Student: The target is the DUF465 domain-containing protein from Shimwellia.

Target sequence: MFPDLNHLIPELKDANPRFRALFTRHQNLDREITDLEYIDGRGPCDKDKVAAMKREKLKIKDELYQIMRHAARQPQH

Starting nanobody: EVQLVESGGGVVQPGGSLRLSCVASRIELFLSTVAWYRQTPGNQRDWLATILADDSTRYADSVKGRFTVSRDNAKNTVYLQMNSLRPEDTALYYCRDNDYEYWGQGTLVTVSS

The structures and binding effects discussed here are all computed, not measured.

Numbering sequentially along each chain, what does R26S in the binder's CDR1 do?

Tutor: It is predicted to leave binding about the same. Neither arginine nor serine keeps a lasting contact with the target, so the starting design stays.

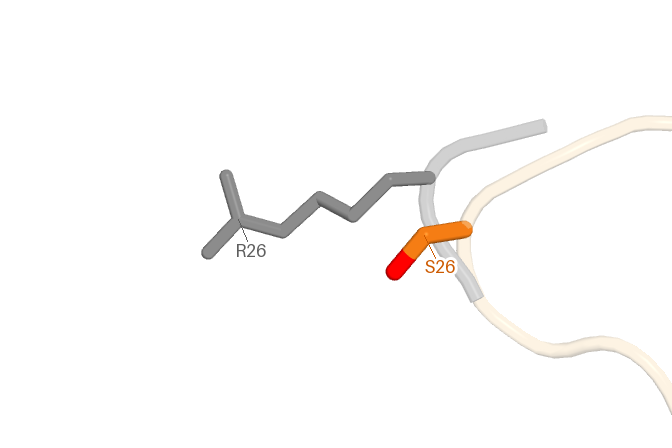
R26S, with the old side chain gray and the new one orange; target residues, blue in close-ups, are too distant to appear here. Only one of the repeated predictions is pictured each time, with dashes for its possible hydrogen bonds; only those that persist from model to model count as bonds in the text.

Student: What about L31F, L52M and N98R, one in each CDR?

Tutor: This mutant underperforms in silico and is set aside. F31 adds packing against target I9, K61, L64 and M68, while M52 keeps leucine's contact with target T34. R98 forms salt bridges with target D30 and E37, but loses a backbone hydrogen bond to target K54 and approaches the target's positive K57. More contacts need not mean a better fit.

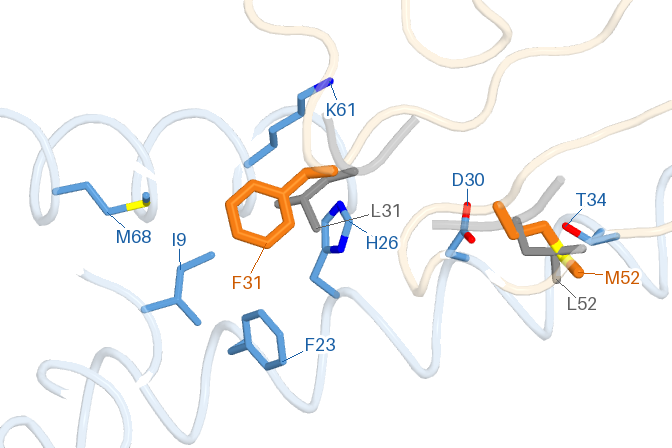
L31F and L52M, with target I9, F23, H26 and T34.

Student: And L31I, L52E and D54K?

Tutor: The predicted effect is negative, so the edits are dropped. The mutant cannot be placed reliably on the target, leaving its contacts unknown. Binder D54 pairs with target R31, so lysine might be repelled there, but that is conjecture.

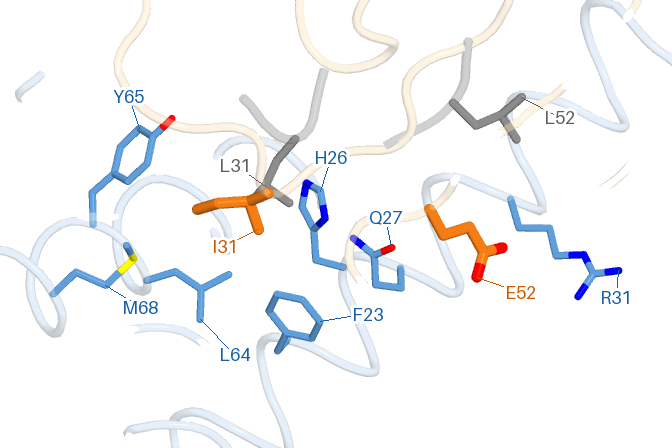
L31I and L52E, with target F23, H26 and R31.

Student: How do E28D, F30Y and N98L fare?

Tutor: Together they are computed to be unfavorable and are not kept. The shorter D28 loses packing with target F2 and Y65, and Y30 also lets go of that tyrosine. L98 only grazes target E37 and K54, without asparagine's backbone hydrogen bond. Any of these losses could contribute.

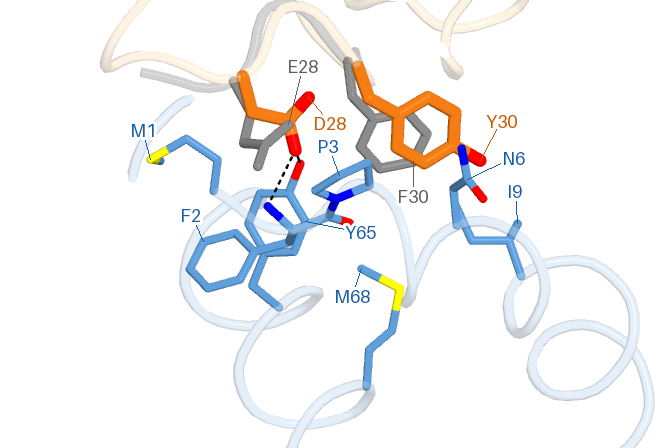
F30Y and E28D, with target F2, N6, I9 and Y65.

Student: What does Y100F do in CDR3?

Tutor: Its predicted effect is neutral, so tyrosine stays. Either ring rests against target L58, suggesting that the hydroxyl adds little in this design.

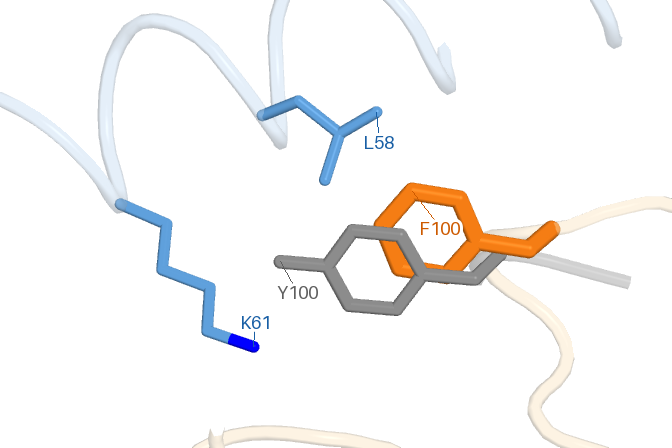
Y100F, with target L58 and K61.

Student: And S32H in CDR1?

Tutor: It performs about equally in silico and is not adopted. Histidine keeps serine's hydrogen bond to target K61 and adds packing against it, with no evident benefit.

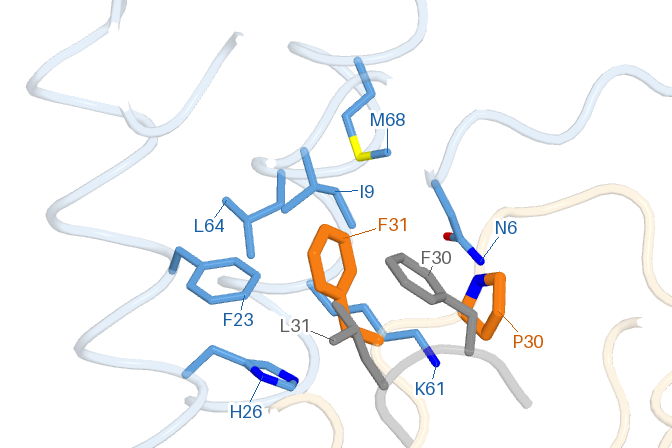
L31F and F30P, with target N6, I9, F23 and H26.

Student: What about R26Y, L52Q and N98G?

Tutor: Before that mutant, two need putting in order. The combination F30P, L31F and D54E precedes S32H, and it is predicted to diminish binding, so it is discarded. Proline touches only target N6, losing phenylalanine's packing with target I9 and Y65 and its backbone hydrogen bond to target K61, perhaps because proline is rigid and lacks an amide hydrogen. F31 packs more widely, and E54 keeps the salt bridge to target R31. S32H then follows, also made from the starting design.

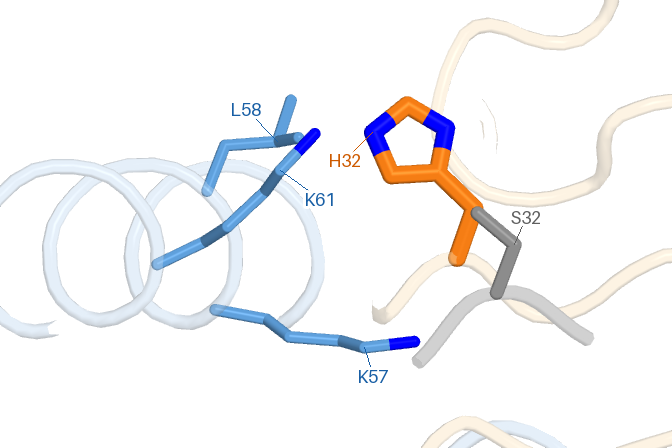
S32H, with target K57, L58 and K61.

Student: And then R26Y, L52Q and N98G?

Tutor: They underperform in silico, leaving the starting design in place. Y26 stays clear of the target, Q52 still meets target T34, and G98 retains the backbone hydrogen bond to target K54. The contacts do not explain the decline.

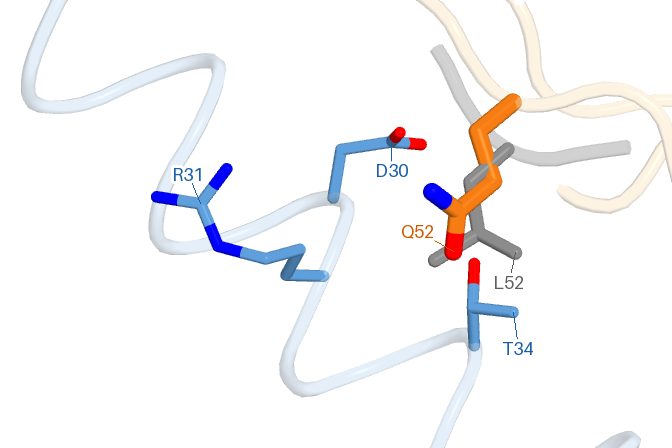
L52Q, with target D30, R31 and T34.

Student: What happens with F30W?

Tutor: Predicted binding hardly changes, so phenylalanine remains. The larger ring gives up target N6, packs against target K61 and M68, and hydrogen bonds to target Y65, apparently an even trade.

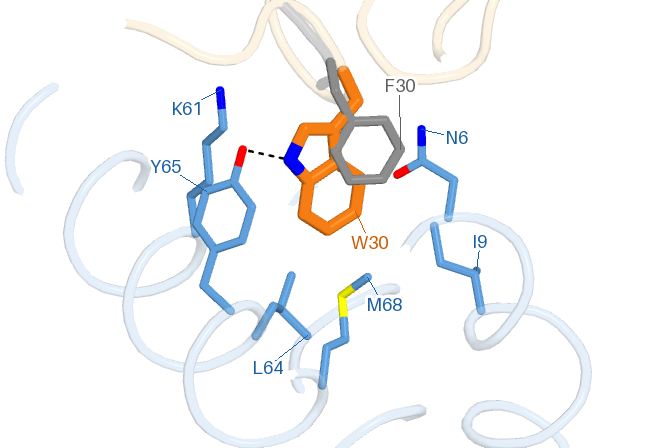
F30W, with target I9, K61, Y65 and M68.

Student: And F30N?

Tutor: This too is computed to be neutral and is not kept. Asparagine loses the ring's packing with target N6, I9 and Y65 but hydrogen bonds to that tyrosine. Binder position 30 seems not to need an aromatic ring.

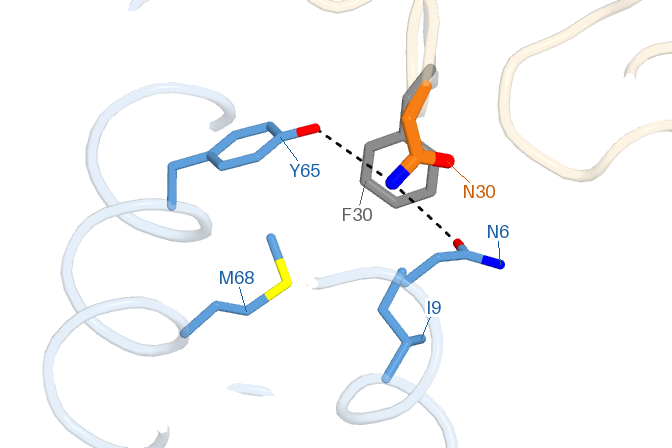
F30N, with target N6, I9 and Y65.

Student: How about E28D, T33S and D54Y?

Tutor: This mutant is predicted to boost binding and becomes the best design so far. In CDR2, Y54 trades the salt bridge with target R31 for packing along the target helix at F23, H26, Q27 and D30, plus a hydrogen bond to that histidine. D28 adds a hydrogen bond to target Y65, while S33 loses threonine's to target D30. The broad aromatic contact is a plausible cause, though no edit is isolated.

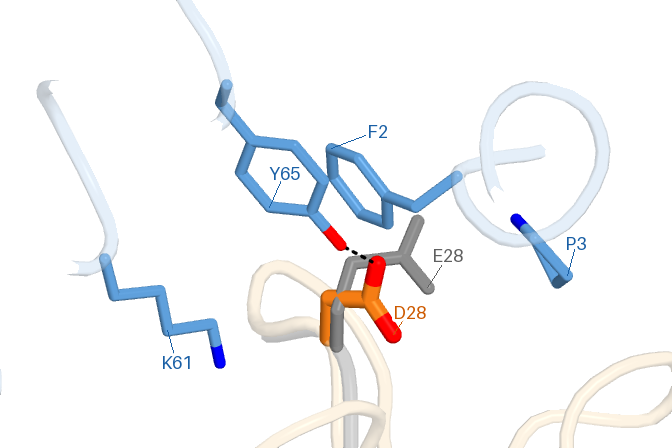
E28D, with target F2, P3, K61 and Y65.

Student: From that design, what does D99L in CDR3 do?

Tutor: The predicted effect is strongly negative, so aspartate stays. Leucine packs against target K54 and L58 but cannot keep the salt bridge with target K57. This lysine-rich stretch probably needs an acidic partner.

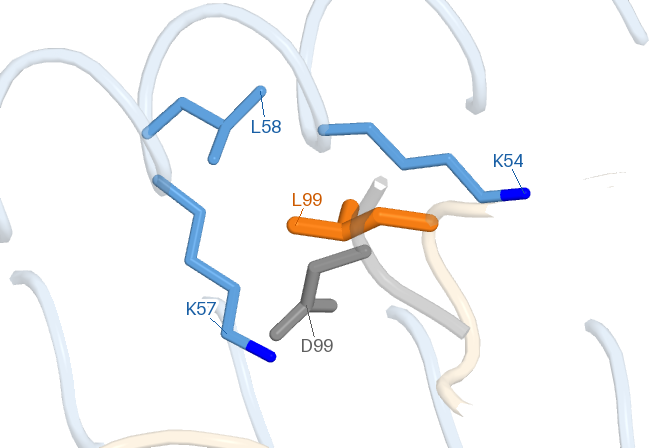
D99L, with target K54, K57 and L58.

Student: And L52M alone?

Tutor: It outperforms the best design so far in silico and is carried forward. Methionine keeps leucine's packing with target D30 and T34 and also reaches target R31, perhaps because its longer, flexible chain follows the helix better. An edit from a losing combination can thus help in another setting.

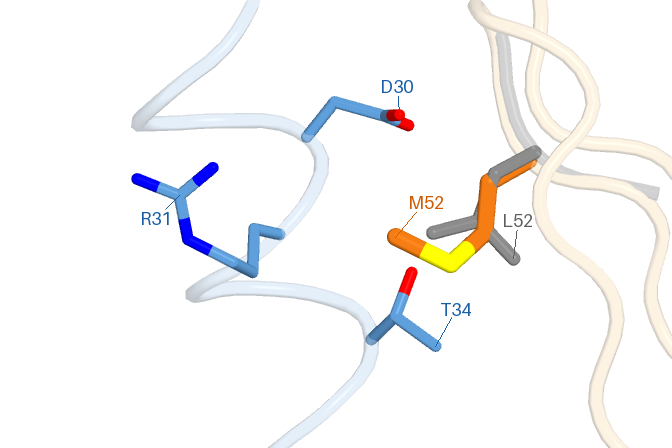
L52M, with target D30, R31 and T34.

Student: What about D28Y, S32Q and T50I?

Tutor: They are computed to be favorable, and all are kept. Y28 packs against target F2 and Y65, exchanging a hydrogen bond to that tyrosine for one to the backbone of target P3. Q32 keeps the hydrogen bond to target K61 and adds packing. In CDR2, I50 meets target T34 and Y38, where threonine has no lasting contact. The credit cannot be divided.

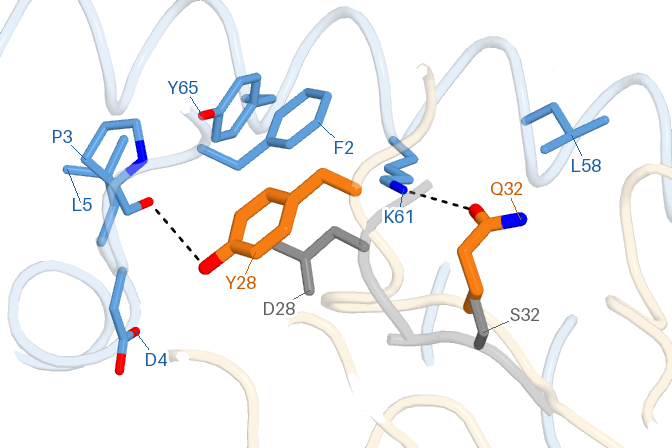
D28Y and S32Q, with target F2, P3, K61 and Y65.

Student: How do Y28D, L31F and N98R fare?

Tutor: They are predicted to diminish binding and are dropped. D28 gives up the ring's packing with target F2 and Y65, although F31 touches more of the target. R98 pairs with target D30 and E37 but lies near target K54 and K57, where repulsion may offset the gain.

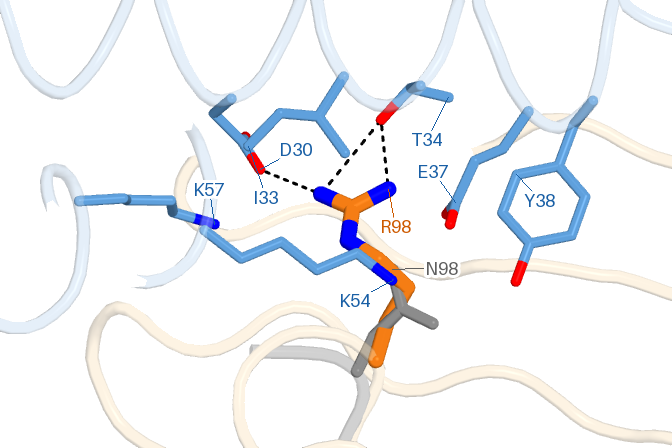
N98R, with target D30, E37, K54 and K57.

Student: And L31F and N98R with D55G?

Tutor: This mutant underperforms in silico, so the best design so far stands. Binder position 55 makes no lasting contact either way. F31 and R98 again add packing and salt bridges, but binder F30 and Q32 lose hydrogen bonds to target K61, and asparagine's contacts with target Y38 disappear. The bulkier residues may displace their neighbours.

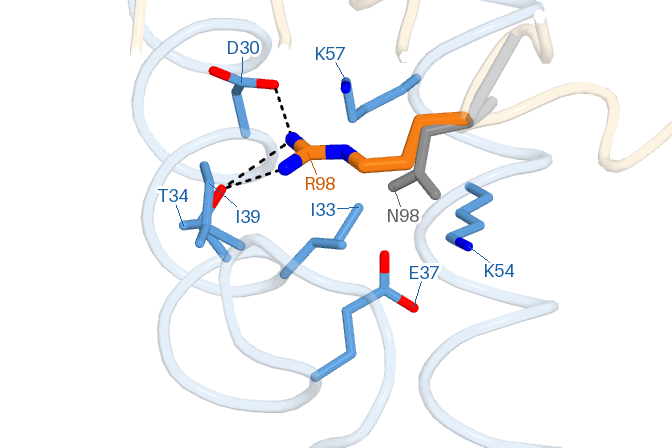
N98R, with target D30, T34, E37 and K57.

Student: What if L31F and N98R come with Y54D?

Tutor: That is computed to be highly unfavorable and is rejected. D54 regains the salt bridge to target R31 but surrenders tyrosine's contacts with target F23, H26 and Q27. F31 and R98 make broadly the same gains as before, so the steeper fall hints that binder Y54 matters.

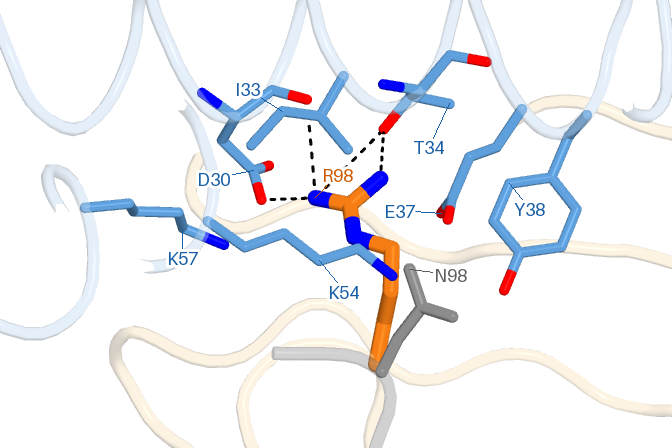
N98R, with target D30, I33, E37 and K54.

Student: What does F30L do?

Tutor: Its predicted effect is positive, and it is kept. Leucine leaves target I9 and M68 for target L5 and Y65, still touching target N6. The backbone hydrogen bonds of binder positions 28 and 30 switch from target K61 to Y65, and framework N76 meets target F2. The loop seems to settle differently, which may outweigh losses such as binder Q32's hydrogen bond to target K61.

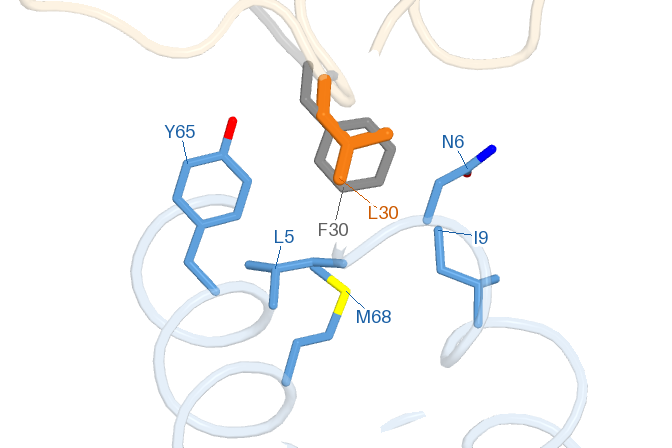
F30L, with target L5, N6, I9, Y65 and M68.

Student: Which design is best overall?

Tutor: The one carrying E28Y, F30L, S32Q, T33S, T50I, L52M and D54Y. It far outperforms the start in silico, and its interface is predicted with confidence.

Final sequence: EVQLVESGGGVVQPGGSLRLSCVASRIYLLLQSVAWYRQTPGNQRDWLAIIMAYDSTRYADSVKGRFTVSRDNAKNTVYLQMNSLRPEDTALYYCRDNDYEYWGQGTLVTVSS

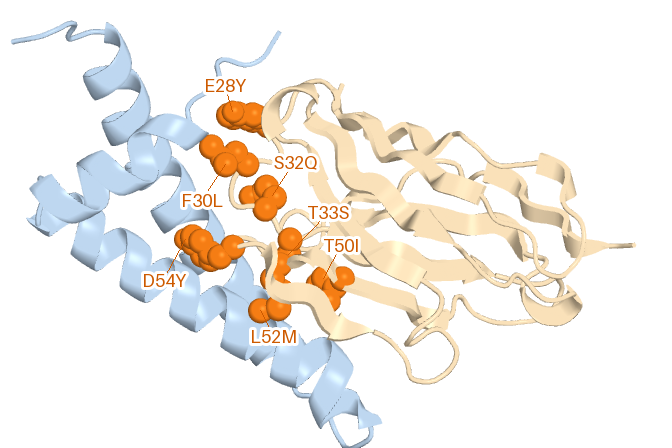
The final complex, with the target pale blue, the binder pale orange and side chains that differ from the start as orange spheres.

Student: What does this target want from a binder?

Tutor: In CDR1, the predictions favor tyrosine at 28 and leucine at 30, against target F2, L5, N6 and Y65. In CDR2, they favor hydrophobic I50 and M52 and aromatic Y54 along the target helix from F23 to Y38, with framework Y37 and W47 also meeting target Y38. In CDR3, they favor an acid at 99 facing target K57, asparagine at 98 hydrogen bonding to target E37, Y38 and K54, and a ring at 100 beside target L58. Binder L30, M52 and D99 have the clearest support, because single edits isolate them.

The predictions argue against replacing binder D99 with a hydrophobic residue like leucine. They also disfavor the combinations that replace L31 or N98, put proline at 30 or remove the tyrosines at 28 and 54, although individual blame there is uncertain.